Side-chain requirements of a nanobody against 3-dehydroquinate dehydratase

The surface covered by the binder is a largely helical face of 3-dehydroquinate dehydratase from Lactobacillus, where hydrophobic side chains lie among amides and charged groups. The binder is a nanobody of 112 residues, numbered sequentially along its chain rather than by an antibody convention. All structures and binding outcomes here are computed predictions, not measurements.

Target sequence: MNCEVRKITFDDGQVRDAFVNKQKSAAEILDYTAKLANSKHMMEWRLDCFENATQMNHVIELANEINENFPDLYLMITFRSQKNGGHTELDSEDAYLNLVKILIEFQLSDAVDIELNHTSDRVEDLIACAHRQNMHVSQSEF

Starting nanobody: EVQLVESGGGLVQAGGSLRLSCVASGITLSSRVNAWYRQPPGNERDWVATIADEDTVYADSVKGRFTVSRDNAKNTLYLQMNSLEPEDTATYYCWDYNKDIWGQGTLVTVSS

Backbone model:
Amino acid sequence: MNCEVRKITFDDGQVRDAFVNKQKSAAEILDYTAKLANSKHMMEWRLDCFENATQMNHVIELANEINENFPDLYLMITFRSQKNGGHTELDSEDAYLNLVKILIEFQLSDAVDIELNHTSDRVEDLIACAHRQNMHVSQSEF
Amino acid sequence: EVQLVESGGGLVQAGGSLRLSCVASGITLSSRVNAWYRQPPGNERDWVATIADEDTVYADSVKGRFTVSRDNAKNTLYLQMNSLEPEDTATYYCWDYNKDIWGQGTLVTVSS
């Protein structure tokens, strides 16, 4: 399998190598995760590539399934907004910010990506919320 | 028109209980993500609790005291608040993630 790997730098200075999961269906996402679960790399789940990315109850269900089946996997969730090169269009910047808020509230992952080129007060609130939940944050600039 | 209407707020003594309701019209709450927020006087709006299907999550300040639930037959979101403290004094808002809409709010005042 030819795997995409990238280096993730968190806002506390920690660095990790990540396999990038851009699969479309829940089954494909889980299959890809299973093939990489025994590696020493974390996984970045590119949520914007998921066919049900705008159906938050499906996102939560799949995230829970990943965490239950792969409890030792260090997981980061990234929704790359369309303006920054992502694959799912949302109705507004508020929709992006609200999506990330739910990911944090439900503690769906060990880390979350937060894009900095949105309303600054809301971005700052998301970062603070993630840190209160003991989630690591990848702050993405564009 | 989509509307969320909160009710059930009022004056309550510390240690008391209160149940807030949020009735939705123009949308059906089943299979949605809904939340309660609160805005204390002179402060920013704070997250309280979120429900998605069977899953619920709570802010640390309310865990064990508050319970969010949803009655899909009545299209109503609830917040059961127990062991109320003066710090719980706020205007409480319900929110629908899917439409990004808010109710008008209901005031809860907890006296010592």

In the starting model, the nanobody's CDR1 and CDR3 loops meet target Met56 and Ile102, CDR2 lies against target Phe106, and the framework reaches target Lys101 and Glu105. Each candidate is made from the best design so far and compared with it, and its mutations are kept only if it ranks higher. Mutations always refer to the binder.

1. The Ala52→Lys/Asp55→His candidate is predicted to be strongly detrimental to binding. Both original CDR2 residues rest against target Phe106, and the variant cannot be placed reliably. A long, charged lysine may fit poorly where a methyl group met the ring, but its effect cannot be separated from that of the histidine.

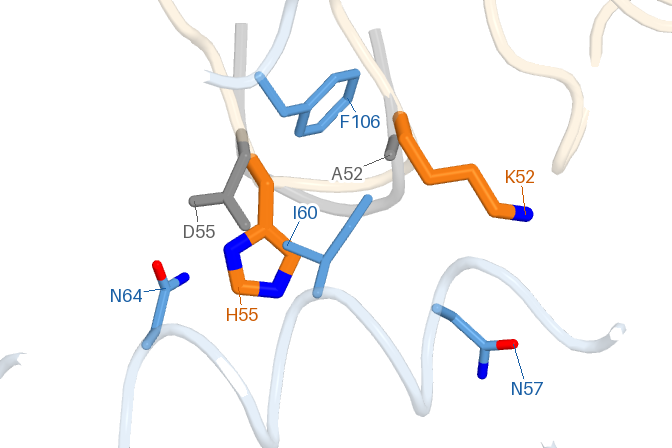
Ala52→Lys/Asp55→His near target Asn57, Ile60, Asn64 and Phe106, with old side chains gray, new ones orange and target residues blue. The close-ups each come from a single predicted structure, whose polar contacts are dashed; a bond that most other predictions lack is treated as absent in the text.

2. Val33→Gly/Thr50→Ser/Val57→Ile gives a large loss of predicted affinity. Val33 in CDR1 touches target Met56 and Ile102, while Thr50 and Val57 in CDR2 both meet target Glu105 and Phe106, the threonine hydrogen bonding to the glutamate. No dependable pose emerges. Glycine and serine both remove nonpolar surface, which plausibly loosens the fit.

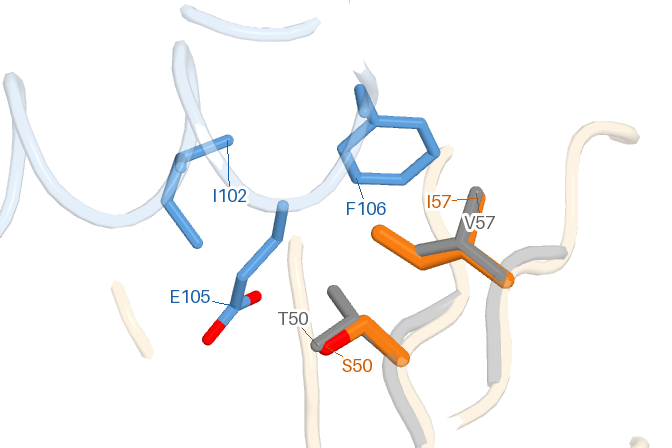
Val57→Ile and Thr50→Ser laid onto the earlier pose, near target Ile102, Glu105 and Phe106.

3. The Ser31→Leu/Tyr97→Asn form is expected to grip the target far less tightly. Ser31 in CDR1 only grazes target Asn57, whereas Tyr97 in CDR3 lies against target Met56, Asn98, Leu99 and Ile102. The variant's placement is uncertain, perhaps because a small amide cannot cover this mostly hydrophobic patch as the ring does.

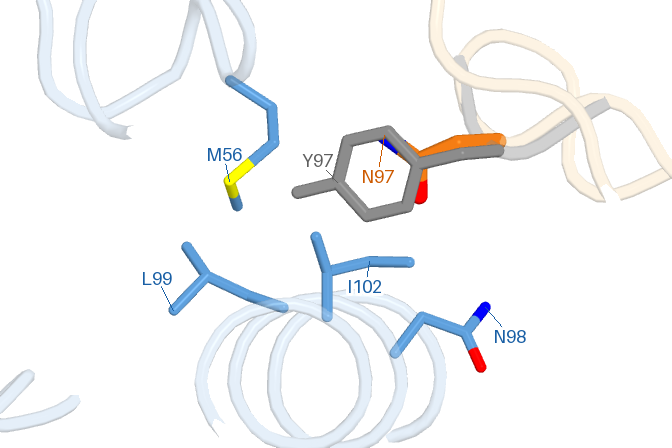
Tyr97→Asn laid onto the earlier pose, near target Met56, Asn98, Leu99 and Ile102.

4. With Asp55→Tyr/Asp100→Tyr, modelled binding becomes much worse. Tyr55 keeps the contact with target Phe106 and adds Ile60 and Glu61. In CDR3, Tyr100 lies against target Asp94 and Asn98, removing a like-charge pairing with the first but also a hydrogen bond to the second. Binder Tyr97 gains a hydrogen bond to target Glu105 yet leaves Met56, while binder Ala52 and Trp95 lose target Phe106 and Ile102, respectively. The new rings seem to make their contacts at the expense of existing hydrophobic packing.

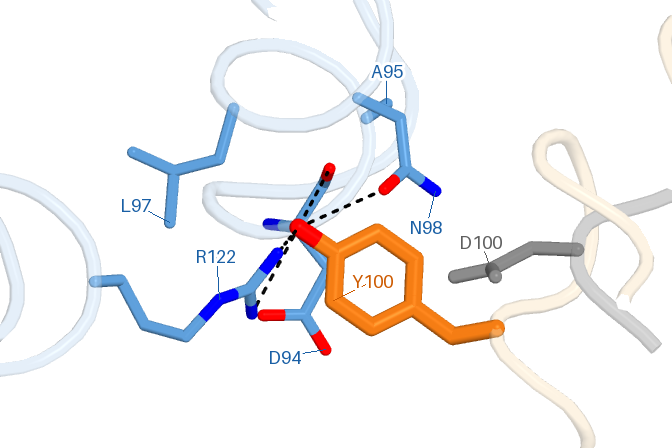
Asp100→Tyr near target Asp94, Ala95, Leu97, Asn98 and Arg122.

5. If Val33→Ile/Asp53→Thr/Thr56→Leu is introduced, binding is predicted to be better. Ile33 retains valine's contacts with target Met56 and Ile102 while offering one more carbon. In CDR2, Asp53 only brushes target Asn57, but Thr53 hydrogen bonds to it through both backbone and side chain. Position 56 stays at the fringe of target Phe106. The new bonds are a plausible source of the gain, although no mutation is tested alone. All three are carried forward.

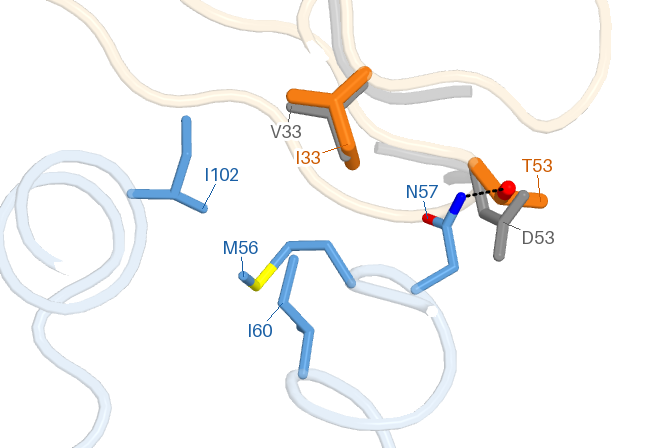
Val33→Ile and Asp53→Thr near target Met56, Asn57, Ile60 and Ile102.

6. The computed verdict on Ser31→Asp/Ala52→Asn is beneficial. Position 31 now has a backbone hydrogen bond to target Asn57, whether it is serine or aspartate. Asn52 preserves alanine's contact with target Phe106 and adds a hydrogen bond to Asn57, while binder Thr53 loses its bonds to that residue. An amide, able both to donate and to accept, may suit this boundary between polar and aromatic surface, though the exchange of bonds does not by itself explain the gain. This candidate becomes the best design so far.

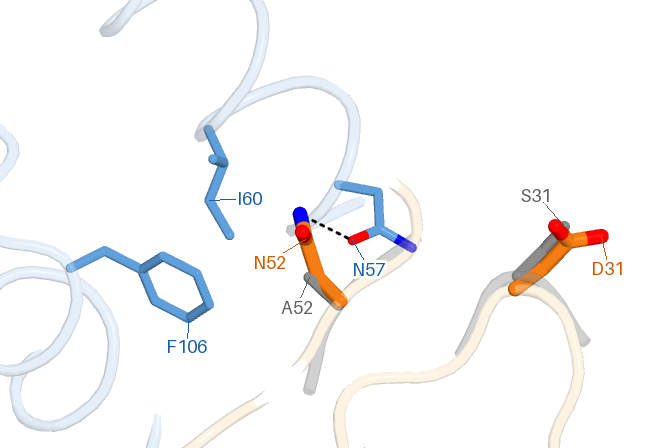
Ala52→Asn and Ser31→Asp near target Asn57, Ile60 and Phe106.

7. Asp31→Ser/Asn52→Ala/Thr53→Asp brings a steep fall in predicted affinity. These reversions remove the hydrogen bonds from positions 31 and 52 to target Asn57, and none of the three restored residues keeps a stable contact. The pose shifts, and framework Trp47 loses its hydrogen bond to target Glu105. The three positions appear collectively to help seat the nanobody, which the retained Ile33 and Leu56 do not achieve.

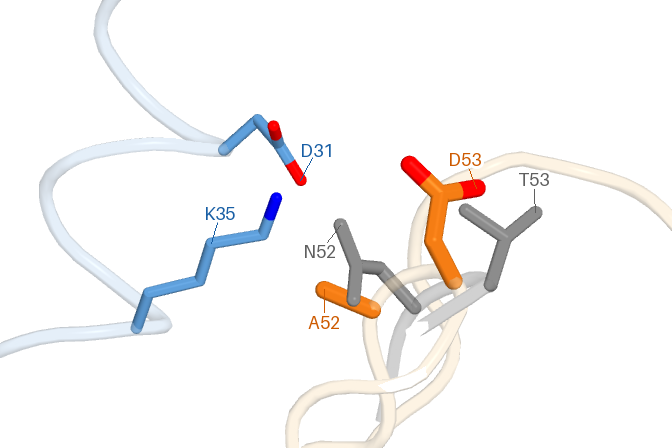
Asn52→Ala and Thr53→Asp, with the old binder laid onto the new pose, near the target's own Asp31 and Lys35.

8. The Thr53→Arg/Tyr97→Trp form holds the target much more weakly in the prediction, and its orientation is unresolved. Thr53 is by now only marginally in contact with target Asn57, while Tyr97 still covers the patch around target Met56 and Leu99. If position 97 is responsible, aromatic character is not sufficient, and the size and shape of tyrosine matter.

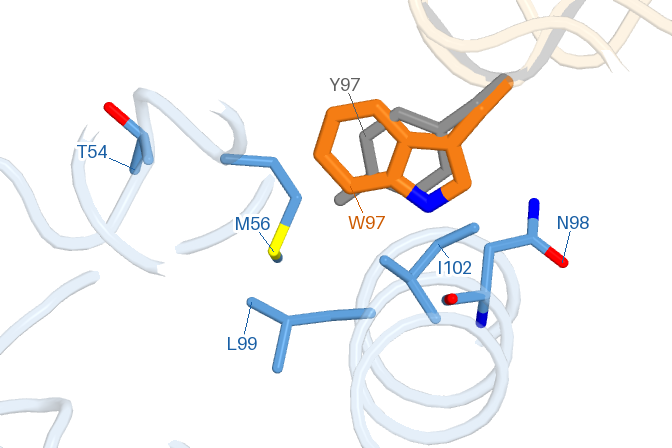
Tyr97→Trp laid onto the earlier pose, near target Thr54, Met56, Asn98, Leu99 and Ile102.

9. For Asn52→Asp/Asp55→Glu, predicted binding worsens sharply. In the best design so far, Asn52 and Asp55 hydrogen bond to target Asn57 and Asn64, respectively, and both touch Phe106. The mutations look conservative, yet no credible complex results. Aspartate lacks asparagine's donor group and adds charge beside a hydrophobic ring, while glutamate moves its carboxylate outward; either could disturb the fit.

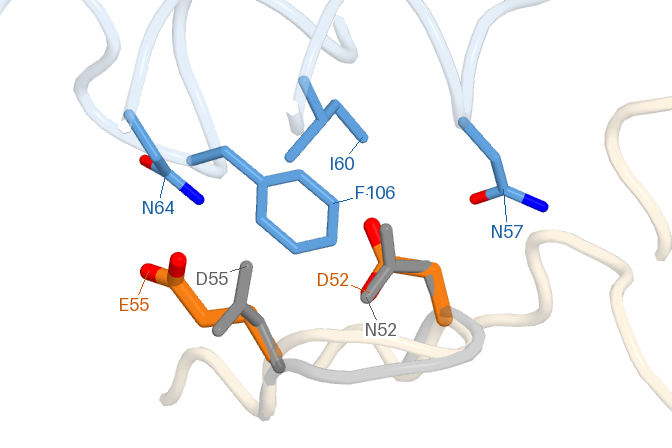
Asn52→Asp/Asp55→Glu laid onto the earlier pose, near target Asn57, Ile60, Asn64 and Phe106.

10. If Arg32→Lys/Asp55→Ser is made, binding is expected to be far poorer. Arg32 in CDR1 makes a glancing contact with target Asn57 that lysine does not sustain. Ser55 loses the hydrogen bond to target Asn64 and only skims Phe106, suggesting that it is too short to engage this edge of the site.

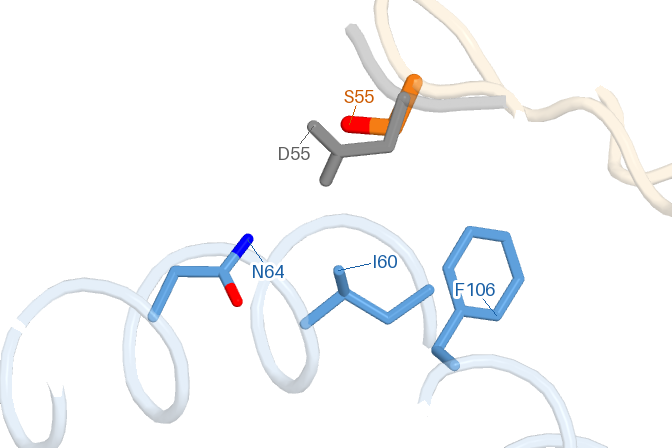
Asp55→Ser near target Ile60, Asn64 and Phe106.

11. Ile33→Trp/Asp55→Leu is computed to be highly detrimental, and the model finds no convincing arrangement. Tryptophan may be too large for the space that isoleucine occupies against target Met56 and Ile102. Leucine could in principle meet target Phe106, but it has no polar group to replace the bond to Asn64.

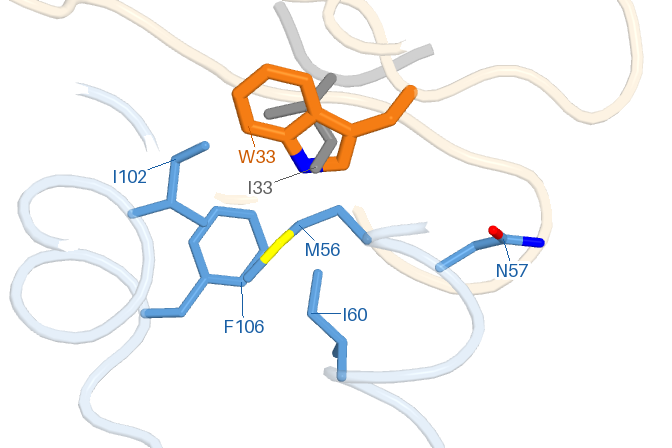
Ile33→Trp near target Met56, Asn57, Ile60, Ile102 and Phe106.

12. Ile33→Met/Asp55→Phe/Val57→Tyr leads to a large drop in predicted affinity. A flexible chain replaces the branched one against target Met56 and Ile102, and two rings replace compact residues beside target Phe106. Crowding is possible, but without a trustworthy pose the cause remains open.

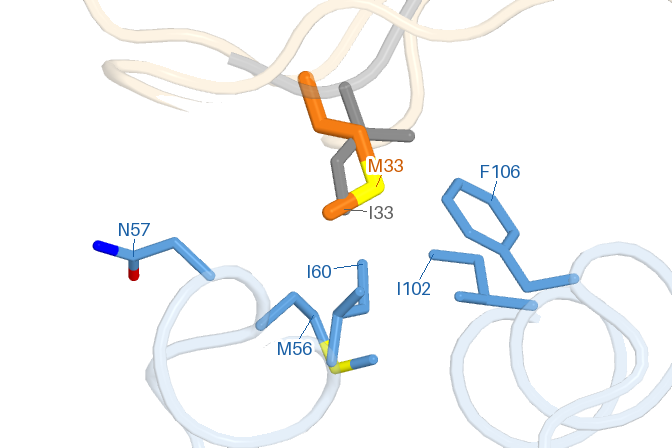
Ile33→Met near target Met56, Asn57, Ile60, Ile102 and Phe106.

13. The Ile33→Phe/Asp55→Gly/Val57→Tyr form is predicted to bind far less tightly, again with no settled placement. Glycine gives up the side chain that met target Asn64 and Phe106, while the rings add bulk beside target Ile102 and Glu105. Removing bulk at position 55 thus does not rescue a design with larger residues at 33 and 57.

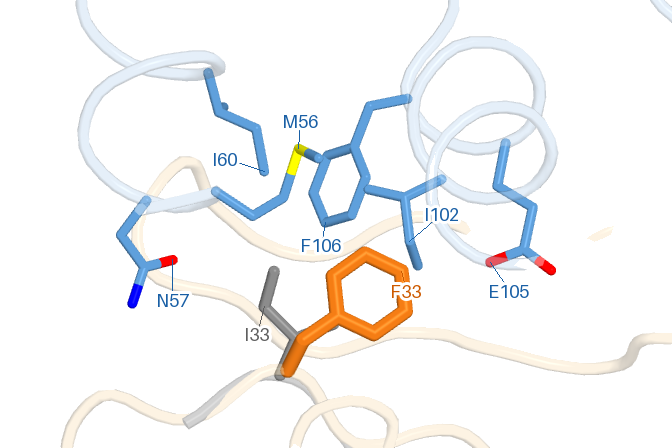
Ile33→Phe laid onto the earlier pose, near target Met56, Asn57, Ile60, Ile102, Glu105 and Phe106.

14. In the case of Asn52→Tyr/Asp55→His, modelled binding deteriorates greatly. Both residues that hydrogen bond to target Asn57 and Asn64 from beside Phe106 are replaced by rings, and the complex is poorly defined. As with lysine in candidate 1, position 52 may lack room for a large side chain, although both candidates also share His55.

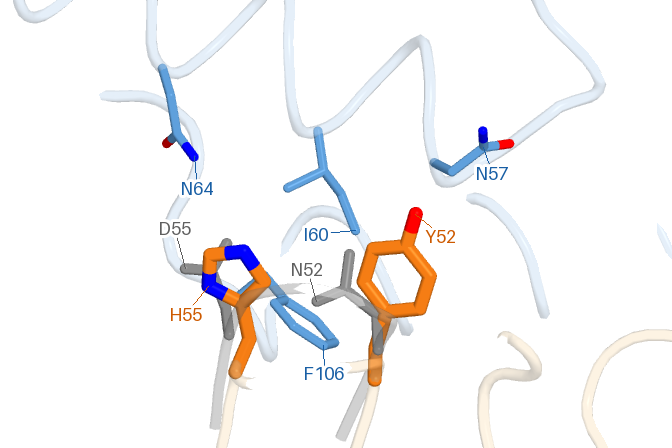
Asn52→Tyr/Asp55→His near target Asn57, Ile60, Asn64 and Phe106.

15. Should Asp55→Thr/Tyr97→Glu/Asp100→Thr be made, binding is predicted to be much poorer. The candidate replaces the aspartates that hydrogen bond to target Asn64 and Asn98, and no reliable pose is found. Thr100 removes a negative charge near target Asp94, but Glu97 introduces one where a ring covered target Met56, Leu99 and Ile102, which is probably costly.

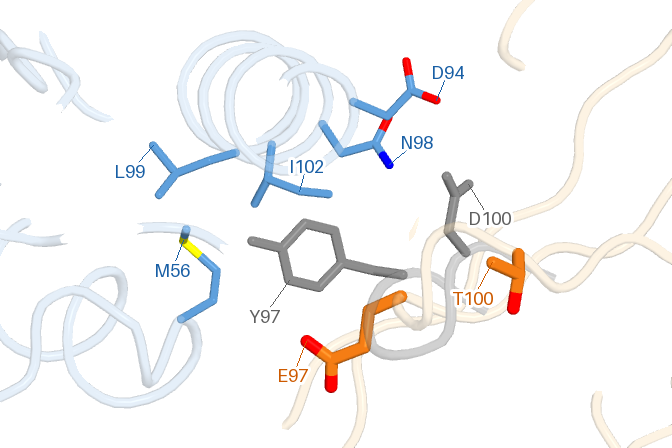
Tyr97→Glu and Asp100→Thr laid onto the earlier pose, near target Met56, Asp94, Asn98, Leu99 and Ile102.

16. The prediction for Ile33→Val/Val57→Ile/Tyr97→Ala is severely detrimental, with no clear binding mode. Val33 was accommodated in the starting design, and Ile57 adds only one carbon beside target Glu105 and Phe106. Losing the tyrosine ring from target Met56, Asn98, Leu99 and Ile102 seems the likeliest cause, though Ile57 also appears in the unfavorable candidate 2.

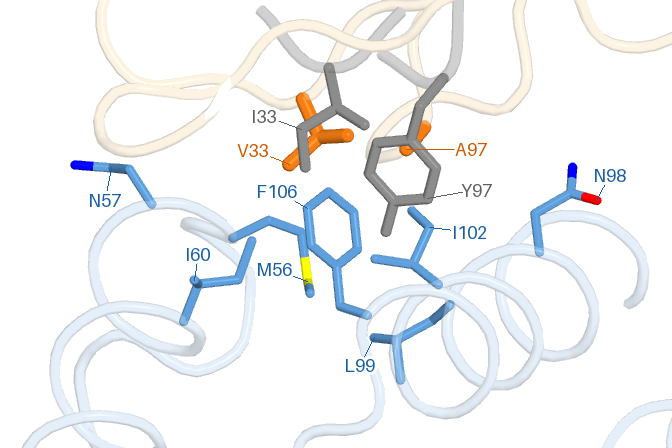
Tyr97→Ala and Ile33→Val near target Met56, Asn57, Ile60, Asn98, Leu99, Ile102 and Phe106.

17. Asp55→Arg/Leu56→Thr yields a gain in predicted affinity. Arg55 stays against target Phe106 and hydrogen bonds to its backbone, in place of aspartate's bond to Asn64. Binder Glu54 takes over the bond to Asn64, and Thr53 settles against target Asn57. Neither residue at position 56 has a lasting target contact. Arginine's long chain and terminal donors plausibly let it meet both ring and backbone, although an indirect contribution from Thr56 cannot be excluded. Both mutations are carried forward.

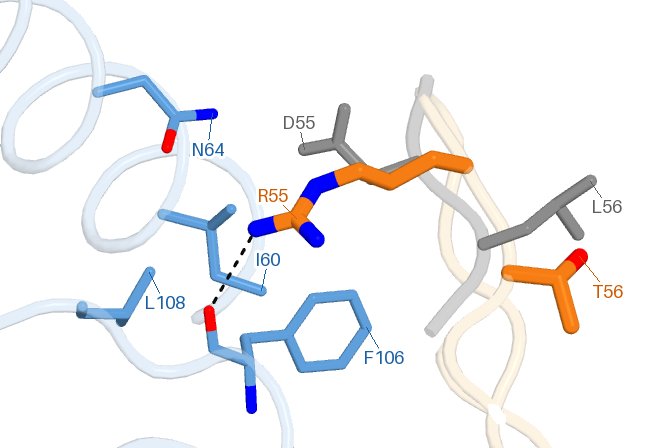
Asp55→Arg/Leu56→Thr near target Ile60, Asn64, Phe106 and Leu108.

18. The Val57→Tyr/Trp95→Glu form is expected to hold the target far more loosely, and it cannot be positioned with confidence. Trp95 in CDR3 lies against target Asn98, Lys101 and Ile102. Glutamate might pair with the lysine but cannot replace the indole's broad surface. Tyr57 may also be too bulky for valine's place against target Glu105 and Phe106.

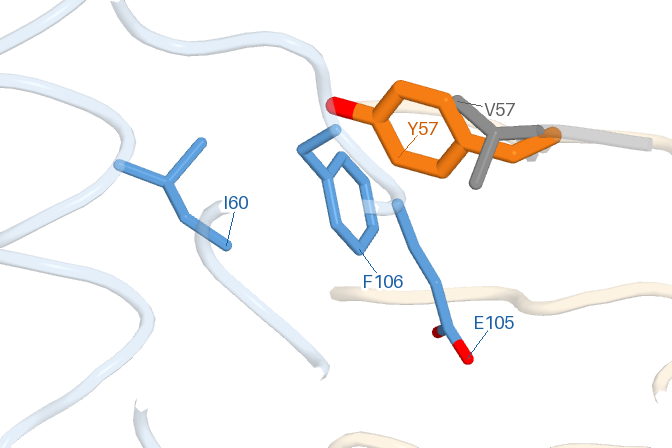
Val57→Tyr laid onto the earlier pose, near target Ile60, Glu105 and Phe106.

The best design overall is candidate 17, which has a confidently modelled interface and is predicted to bind far better than the starting nanobody. Its net mutations are Ser31→Asp/Val33→Ile/Ala52→Asn/Asp53→Thr/Asp55→Arg, position 56 having returned to threonine.

Final sequence: EVQLVESGGGLVQAGGSLRLSCVASGITLSDRINAWYRQPPGNERDWVATINTERTVYADSVKGRFTVSRDNAKNTLYLQMNSLEPEDTATYYCWDYNKDIWGQGTLVTVSS

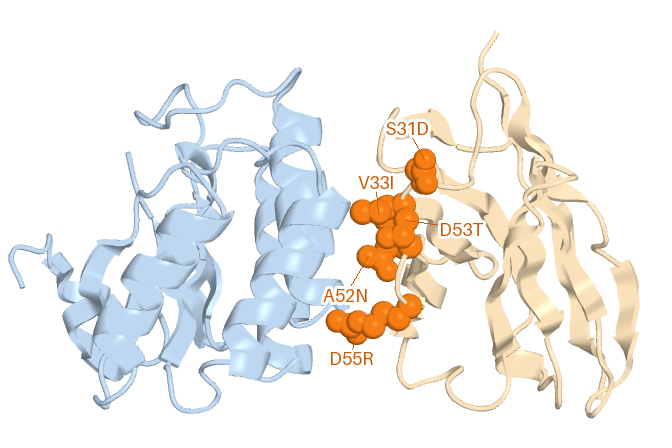
The final complex, with the target pale blue, the binder pale orange and side chains that differ from the start as orange spheres.

Because every candidate combines mutations, preferences at single positions remain inferences. The predictions favor covering target Met56, Asn98, Leu99 and Ile102 with binder Tyr97 and Trp95, supported by a branched aliphatic residue such as Ile33. Around target Phe106 they favor compact residues at binder positions 50, 52 and 57, with Arg55 reaching the backbone. The polar contacts to preserve run from binder Tyr37, Trp47 and Thr50 to target Glu105, from Tyr37 to Lys101, from Glu54 to Asn64 and from Asp100 to Asn98. Target Asn57 is best served by the amide of Asn52 and the backbone of Asp31, with Thr53 alongside.

The predictions disfavor candidates that replace Tyr97 or Trp95, put rings at positions 33, 52, 55 or 57, or shorten position 55. Like-charge pairs persist between binder Asp100 and target Asp94 and between binder Glu44 and target Asp125, but neither candidate removing the first fares well, and the second is untested. Overall, the models favor keeping the aromatic core intact and refining the hydrogen bonds at its edge.